Designing an antibody Fv against a DUF5678 protein

A glutamate stands out on one helix of the target, a bacterial DUF5678 domain-containing protein, placing a negative charge beside a patch of leucines and a phenylalanine. The site continues across neighbouring strands to a second helix bearing adjacent arginines.

Target sequence: MTTRIVVDLPDNIYRRIETLARQSQRDVNDVVAEVVARSVRPFPVNTNRETMAREAAAFQRLHPSLVKEFAGRYVAILDGNLVDHDHDPVALLRRVRGNYPGRTVLRRKVEQVPEVILHFPSPRLSSRQ

Starting Fv: VH: DVQLKQSGPGLVQPSQSLSITCTVSGFSLPLIILHWVRQSPGKGLEWLGVILSKGNAKYNAAFISRLTISKDNSKSQVFFKMNSLQANDTGIYYCGRDPNSDDKGYWGQGTSVTVSS VL: DIQMTQTTSSLSASLGDRVTISCRASQDISKYLNWYQQKPDGTVKLLIYYTSKLASGVPSRFSGSGSGTDYSLTISNLEQEDIATYFCQQYNKFPYTFGGGTKLEIK

Here is the predicted structure of the unmutated complex.
Amino acid sequence: MTTRIVVDLPDNIYRRIETLARQSQRDVNDVVAEVVARSVRPFPVNTNRETMAREAAAFQRLHPSLVKEFAGRYVAILDGNLVDHDHDPVALLRRVRGNYPGRTVLRRKVEQVPEVILHFPSPRLSSRQ
Amino acid sequence: DVQLKQSGPGLVQPSQSLSITCTVSGFSLPLIILHWVRQSPGKGLEWLGVILSKGNAKYNAAFISRLTISKDNSKSQVFFKMNSLQANDTGIYYCGRDPNSDDKGYWGQGTSVTVSS
Amino acid sequence: DIQMTQTTSSLSASLGDRVTISCRASQDISKYLNWYQQKPDGTVKLLIYYTSKLASGVPSRFSGSGSGTDYSLTISNLEQEDIATYFCQQYNKFPYTFGGGTKLEIK
């Protein structure tokens, strides 16, 4: 769920953002969104957890197409993009870490059902009385 | 049947920009990962960059200052633009499907580019 | 960057011959290597993917092998249509890189 806005930026600010995007090989819009999100947070947040939630949502949206093309394979999702896939999950991880260093990348096997929901018995621990 | 069809000019003057369009048919637009490669007499085949499913691109560092790859999913098109061409940019430019696509590693027909200098 | 080397830039062979084209990587590429055929008109076709897997529609006289840094393409029983330039490409690490090509001619 996203809200789109239009803003006018001074040319010097835009050029700084463009330089940052090019140096990191990222889209200007992603850099802007990241900077804004970082600035409006009240405390340090586990960005890895939030990143994984966004990538999991992207996997869900892509799943009908993924099952047609990549059933049985592992896929790698980064910034909402399918960036790589492989039959071997270890090989996929190595390649993705080499090609996208320092980035948090979701890896999932493409199955006919898009997710498996696991319940951990946290209530069982609290009810040992 | 997957097709990658390229269009663009064949003759370019020095310091001008090169624009090539790769039109895709026969596979899913949200999963398009396309690569750009050129072939030149002096350097053989060179990988130029990749465009990912949402339109993010990654570039060969040697070209990042003058190369932009973008796409329009609604038109099934990927766009290649390279600025400030010089004589050593003469060659054949190809779009191609991600090499990690098993037996579906198709290439476009190529765009022959001559920089007259 | 991973350097890909095809030391043989051209080969001449007779119809019916068996030829082997070598490709060496400057570091381990874990079999993430494709072989392409470029015809004289510039069209490029995938022959072999993931070192040894034959692409659809490619005759079984083509085969690939290798591991680590050393890879090869073998063409058995050469035919006239095999006149082309053959390239290897690694896709283990950006930037993806190609061998210099081996041009095959029929004597």

All structures and changes in binding described here come from computation, not from measurement. Binder residues are marked HC for heavy chain or LC for light chain, and unmarked residues belong to the target. Numbering runs sequentially along each chain and follows no antibody scheme. Each variant is made from, and compared with, the best design so far, called the baseline.

The first variant combines HC S53->L with LC F94->T, and predicted binding is about the same. In CDR-H2, HC S53 hydrogen-bonds to N81 and the backbone of L82, whereas leucine rests against L82 and V83. In CDR-L3, threonine gives up the hold that LC F94 has on N99 and Y100. The Fv also sits differently on the target, so the effects are hard to separate. The starting design remains the baseline.

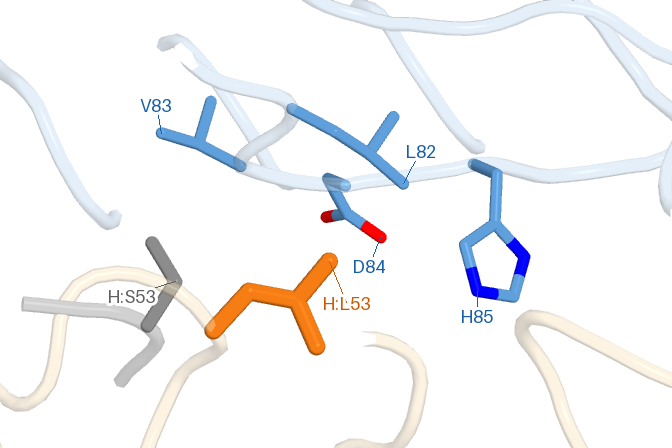
HC S53->L near L82, V83, D84 and H85, with the old binder laid onto the new pose, the old side chain gray, the new one orange and target residues blue. Throughout, dashed lines are the polar contacts of just the one model drawn; the text goes by what most predictions agree on, which may be fewer bonds.

With LC N92->L, predicted binding is much stronger. The CDR-L3 asparagine only grazes R95 and N99, while the leucine's backbone hydrogen-bonds to N99. The backbone of LC Y91 also gains a bond to R95, as LC Y32 loses its own. Because the new bonds come from the main chain, leucine may help by settling the loop against the arginine-bearing helix. This variant becomes the baseline.

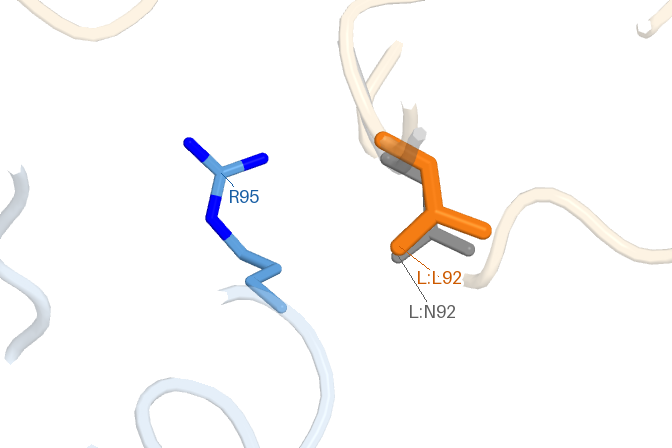
LC N92->L beside target R95.

Together, HC L31->V, HC Y59->F and LC Y32->F are predicted to improve binding. In CDR-H1, leucine touches S65, L66 and E69, and the smaller valine adds L62 and F70, suggesting a closer fit to that helix. HC F59 lacks the tyrosine's backbone bond to Q25. In CDR-L1, removing the hydroxyl from LC Y32 costs a hydrogen bond to D86, but the ring now lies against A91 and R94 as well as R95. Arginine, although charged, offers a hydrocarbon stem and a flat head that suit aromatic rings. The recently gained backbone bonds of LC Y91 and LC L92 disappear. No single mutation can take the credit here, and all three are carried forward.

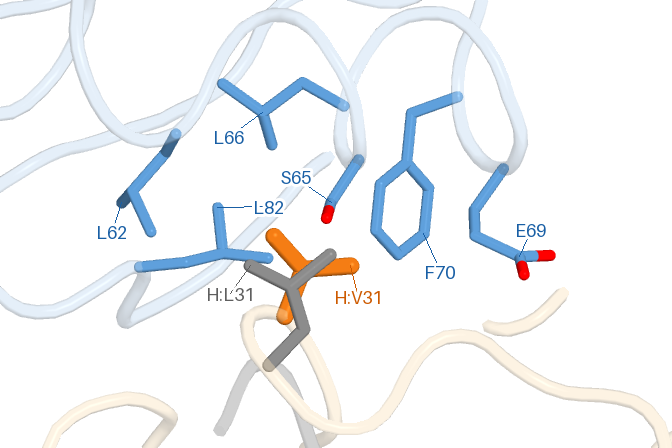
HC L31->V among target L62, S65, L66, E69, F70 and L82.

Pairing HC P30->I with LC S30->Y makes predicted binding stronger. The proline only brushes L62 and S65, and the serine hardly reaches R94. Their replacements make fuller contact, isoleucine with S65 and tyrosine with R94. HC I32 takes over from HC F27 against E69 and F70, and HC R97 regains a salt bridge to E69 seen in the starting design. Larger side chains at both helices, or a loop freed from proline's constraint, could explain the gain. Both mutations join the baseline.

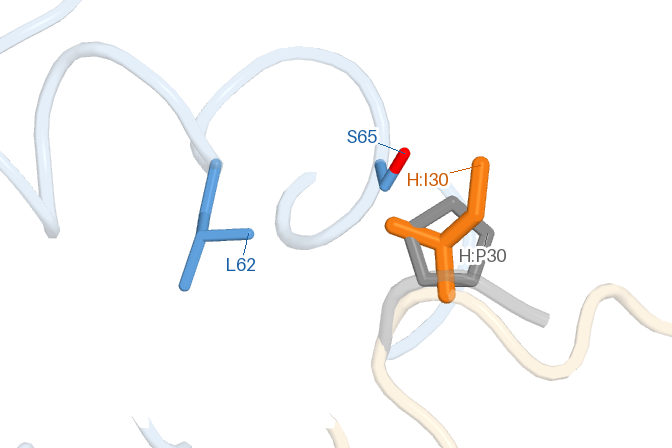
HC P30->I beside target L62 and S65.

HC K58->R leaves predicted binding essentially unchanged. Lysine lies against Y100, whereas arginine hydrogen-bonds to the backbone of N99. The positive charge is preserved, and the exchange of contacts appears to be an even one. The baseline keeps lysine.

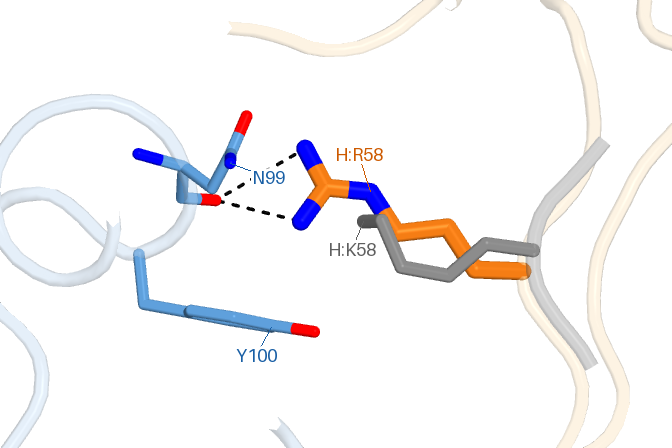
HC K58->R near target N99 and Y100.

HC I32->F is predicted to impair binding. The ring touches E69 and F70 just as isoleucine does, but its neighbours pull away: HC I30 from S65, HC V31 from L62 and HC I33 from L82. The extra bulk probably displaces CDR-H1, which shows why a mutation must be judged across its whole loop. Isoleucine stays.

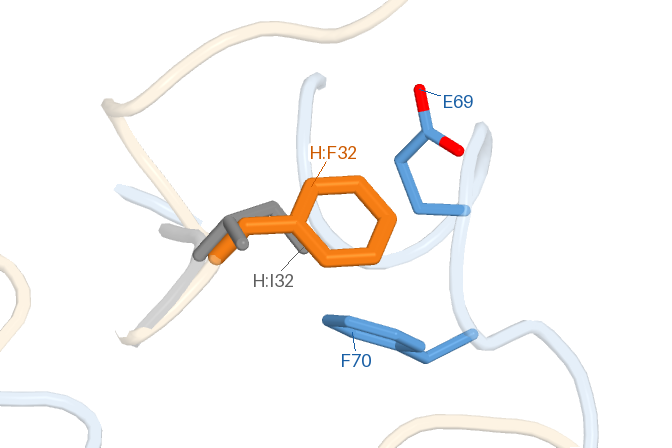
HC I32->F near target E69 and F70, with the old binder superimposed on the new pose.

Combining HC S53->G, HC K58->R and HC F59->Y makes little difference to predicted binding. Serine's hydrogen bond to the L82 backbone gives way to one from glycine's backbone to N81. Arginine again trades Y100 for the N99 backbone, and neither ring at HC 59 has a lasting contact. HC I30 loses S65 and HC V31 loses E69 and F70, and the contacts do not explain why this costs so little. None of these mutations is kept.

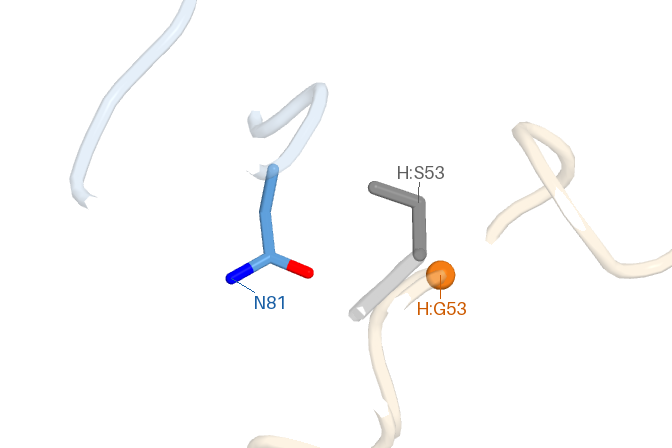
HC S53->G beside target N81, with the old binder laid onto the new pose.

With only HC K58->R and HC F59->Y, predicted binding is again level with the baseline. Arginine makes the same exchange of Y100 for N99, and the added hydroxyl at HC 59 finds no steady partner. Comparison with the previous variant suggests that glycine at HC 53 is also roughly neutral. The baseline stands.

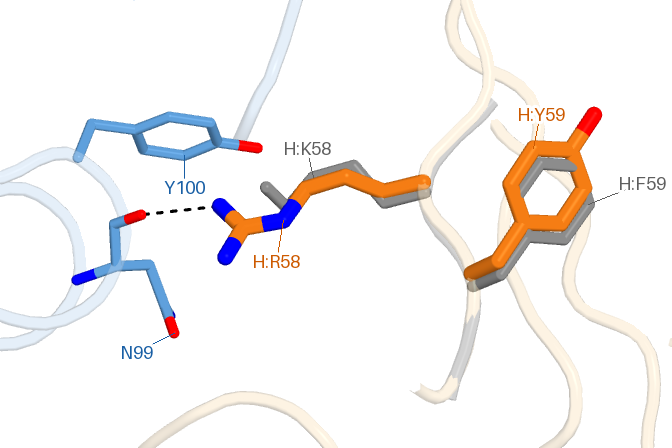
HC K58->R and HC F59->Y with target N99 and Y100.

Predicted binding is weaker with HC I32->K. Lysine preserves the packing against E69 and F70 and adds a salt bridge to E69. However, HC R97 loses its bridge to that glutamate, and LC L92 loses its backbone bond to N99. The new charge seems merely to displace an existing partner, while probably paying to shed water beside F70. Taken with the phenylalanine result, this points to a moderately sized, nonpolar residue at HC 32, and isoleucine is retained.

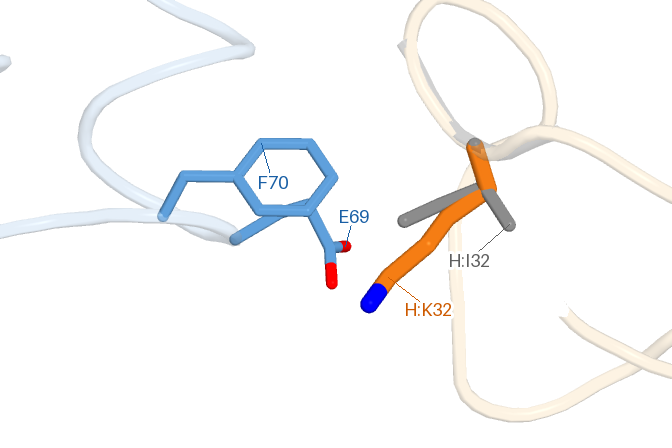
HC I32->K near target E69 and F70, with the old binder overlaid on the new pose.

HC S28->V has no clear effect on predicted binding. Serine scarcely meets E69, whereas valine lies against K68 and E69 and bonds to E69 through its backbone. HC S53 gains packing with L82 and HC S101 a backbone bond to H85, but HC I30 leaves S65. Added contacts do not necessarily make a better design, and the mutation is set aside.

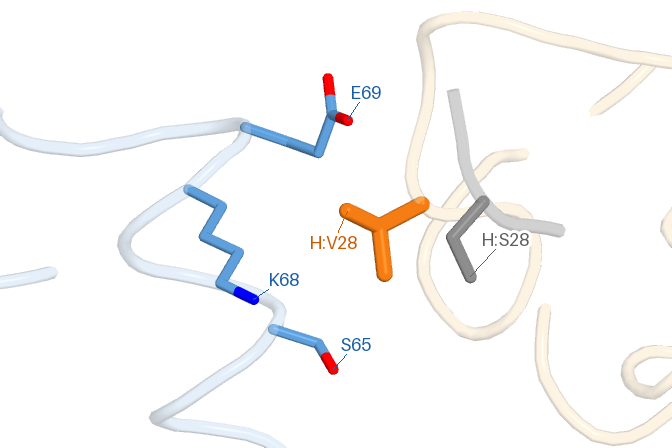
HC S28->V alongside target S65, K68 and E69.

The reversion LC F32->Y is predicted to impair binding. Tyrosine keeps the contacts with A91, R94 and R95 and adds a hydrogen bond to R94, while HC K58, HC F59 and HC I64 pick up Q25. These gains do not account for the result. One possibility is that the hydroxyl is poorly repaid for the water it gives up. This variant isolates the position and supports phenylalanine, which stays.

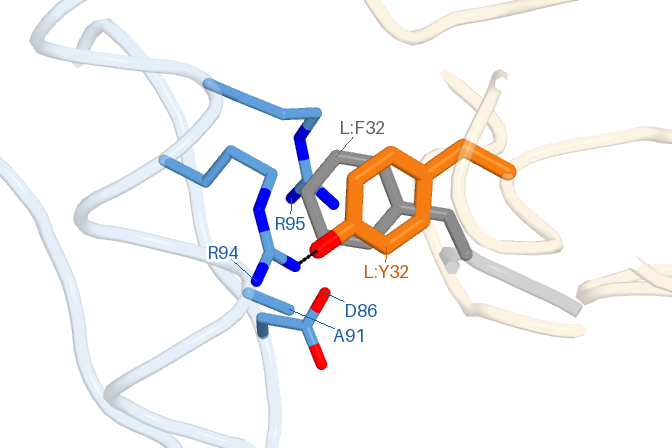
LC F32->Y among target D86, A91, R94 and R95.

When HC S53->G, LC F32->Y and LC F94->Y come together, predicted binding is weaker. Glycine again swaps the L82 bond for one to N81, LC Y32 again bonds to R94, and LC Y94 holds N99 as phenylalanine does. CDR-H3 gains contact with H85, while HC I30 loses S65 and LC L92 its bond to N99. Since LC F32->Y is unfavorable alone, it may be enough to explain the decline. The baseline is unchanged.

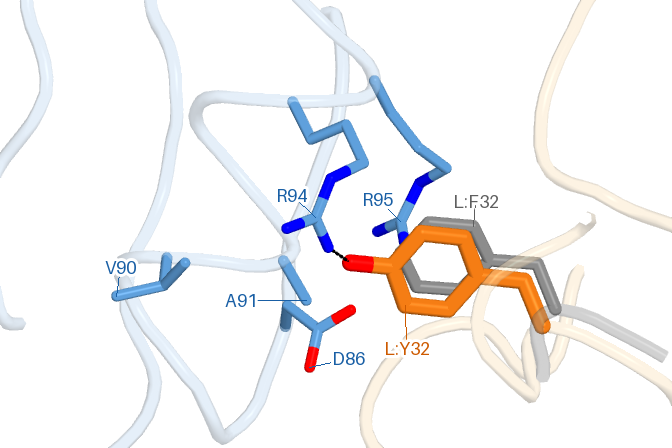
LC F32->Y with target D86, V90, A91, R94 and R95.

The combination of HC S28->P, HC S53->N and HC N100->Y is predicted to impair binding. Proline loses serine's faint touch on E69. Asparagine keeps the bond to the L82 backbone and leans on N81, while tyrosine keeps the bond to D84 and adds packing with H85 and R95. Meanwhile HC I30, HC V31 and HC I32 lose S65, L62 and E69, respectively. Proline may distort CDR-H1, or the large tyrosine may shift the Fv, but this variant cannot distinguish the two. All three mutations are dropped.

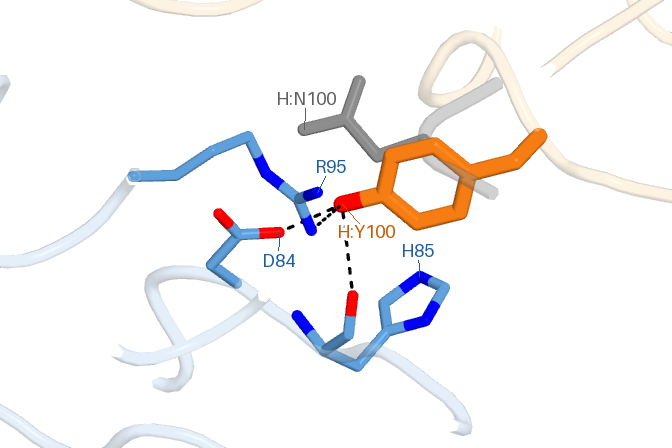
HC N100->Y near target D84, H85 and R95.

With HC V31->L, HC I32->F and LC Y30->S, predicted binding is much weaker. Leucine misses valine's contact with L62. Phenylalanine still meets E69 and F70, but HC I30 leaves S65, and HC I33 leaves L82 and V83. On the other helix, serine offers R94 a hydrogen bond in place of a ring's broad surface. The drop exceeds that for HC I32->F alone, suggesting that at least one of the two reversions adds to the harm. None is carried forward.

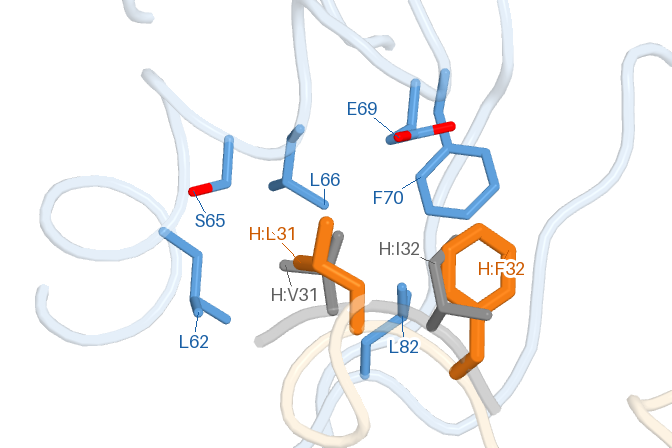
HC V31->L and HC I32->F among target L62, S65, L66, E69, F70 and L82.

LC F32->W is predicted to impair binding severely. Tryptophan retains A91 and R95 but loses R94, and the changes spread to CDR-H3. HC R97 loses its salt bridge to E69, HC D98 its bond to H85 and HC S101 its backbone bond to R73. New bonds from HC N100 to H85, and contact between LC F94 and Y100, apparently cannot compensate. The larger ring probably disturbs how both chains are seated, so phenylalanine remains.

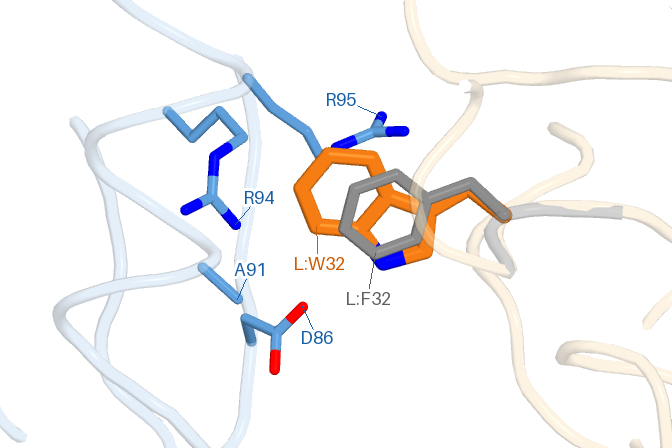
LC F32->W near target D86, A91, R94 and R95, with the old binder laid onto the new pose.

After LC L92->E, predicted binding is about the same. Glutamate keeps the backbone bond to N99 and gives up leucine's packing against R94, forming no salt bridge despite the nearby arginines. HC N100 and HC S101 gain contact with H85. Such different side chains faring alike suggests that backbone placement matters here, though it is unclear why the original asparagine would support it less well. Leucine is kept.

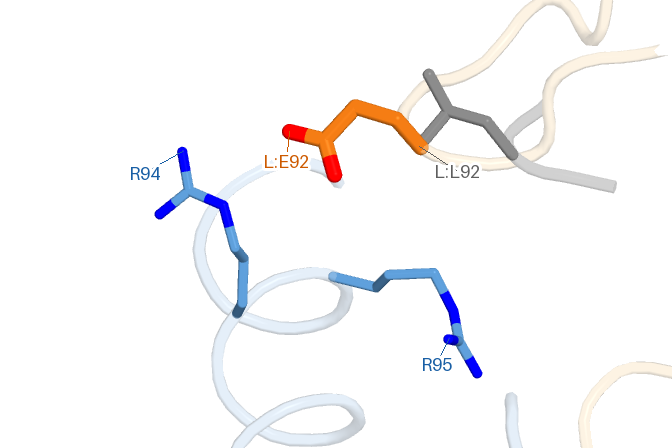
LC L92->E beside target R94 and R95.

The best design overall carries HC P30->I, HC L31->V, HC Y59->F, LC S30->Y, LC Y32->F and LC N92->L. Its predicted binding is much stronger than that of the starting Fv, and its interface is modelled with confidence.

Final Fv: VH: DVQLKQSGPGLVQPSQSLSITCTVSGFSLIVIILHWVRQSPGKGLEWLGVILSKGNAKFNAAFISRLTISKDNSKSQVFFKMNSLQANDTGIYYCGRDPNSDDKGYWGQGTSVTVSS VL: DIQMTQTTSSLSASLGDRVTISCRASQDIYKFLNWYQQKPDGTVKLLIYYTSKLASGVPSRFSGSGSGTDYSLTISNLEQEDIATYFCQQYLKFPYTFGGGTKLEIK

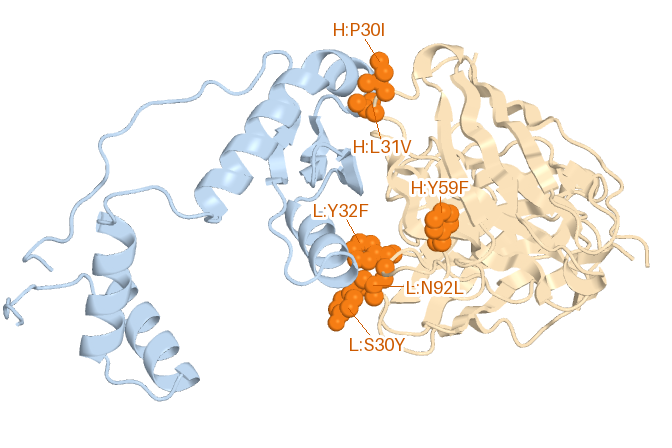
The whole final complex, with the target pale blue, the binder pale orange and the side chains that differ from the start as orange spheres.

Against this target, the predictions favor closely fitted packing at both helices, with a largely polar network between them. At the helix spanning L62 to F70, they favor branched aliphatic residues at HC 30 to 32, though only HC I32 is tested alone, with HC R97 pairing with E69. At A91, R94 and R95, they favor phenylalanine at LC 32 and, less certainly, tyrosine at LC 30. Leucine or glutamate serves at LC 92, where the backbone can reach N99.

Across the strands, the modelled interface has HC I33 and HC L52 covering V83, CDR-H2 hydrogen-bonding to N81 and L82, and polar CDR-H3 residues engaging R73 and D84 to D86, although most of these binder positions are never varied. The substitutions tried at HC 58 and HC 59 appear to matter little. The predictions argue against a bulky ring or a competing positive charge at HC 32, and against a hydroxyl or a larger ring at LC 32, even when the change brings a new salt bridge or hydrogen bond.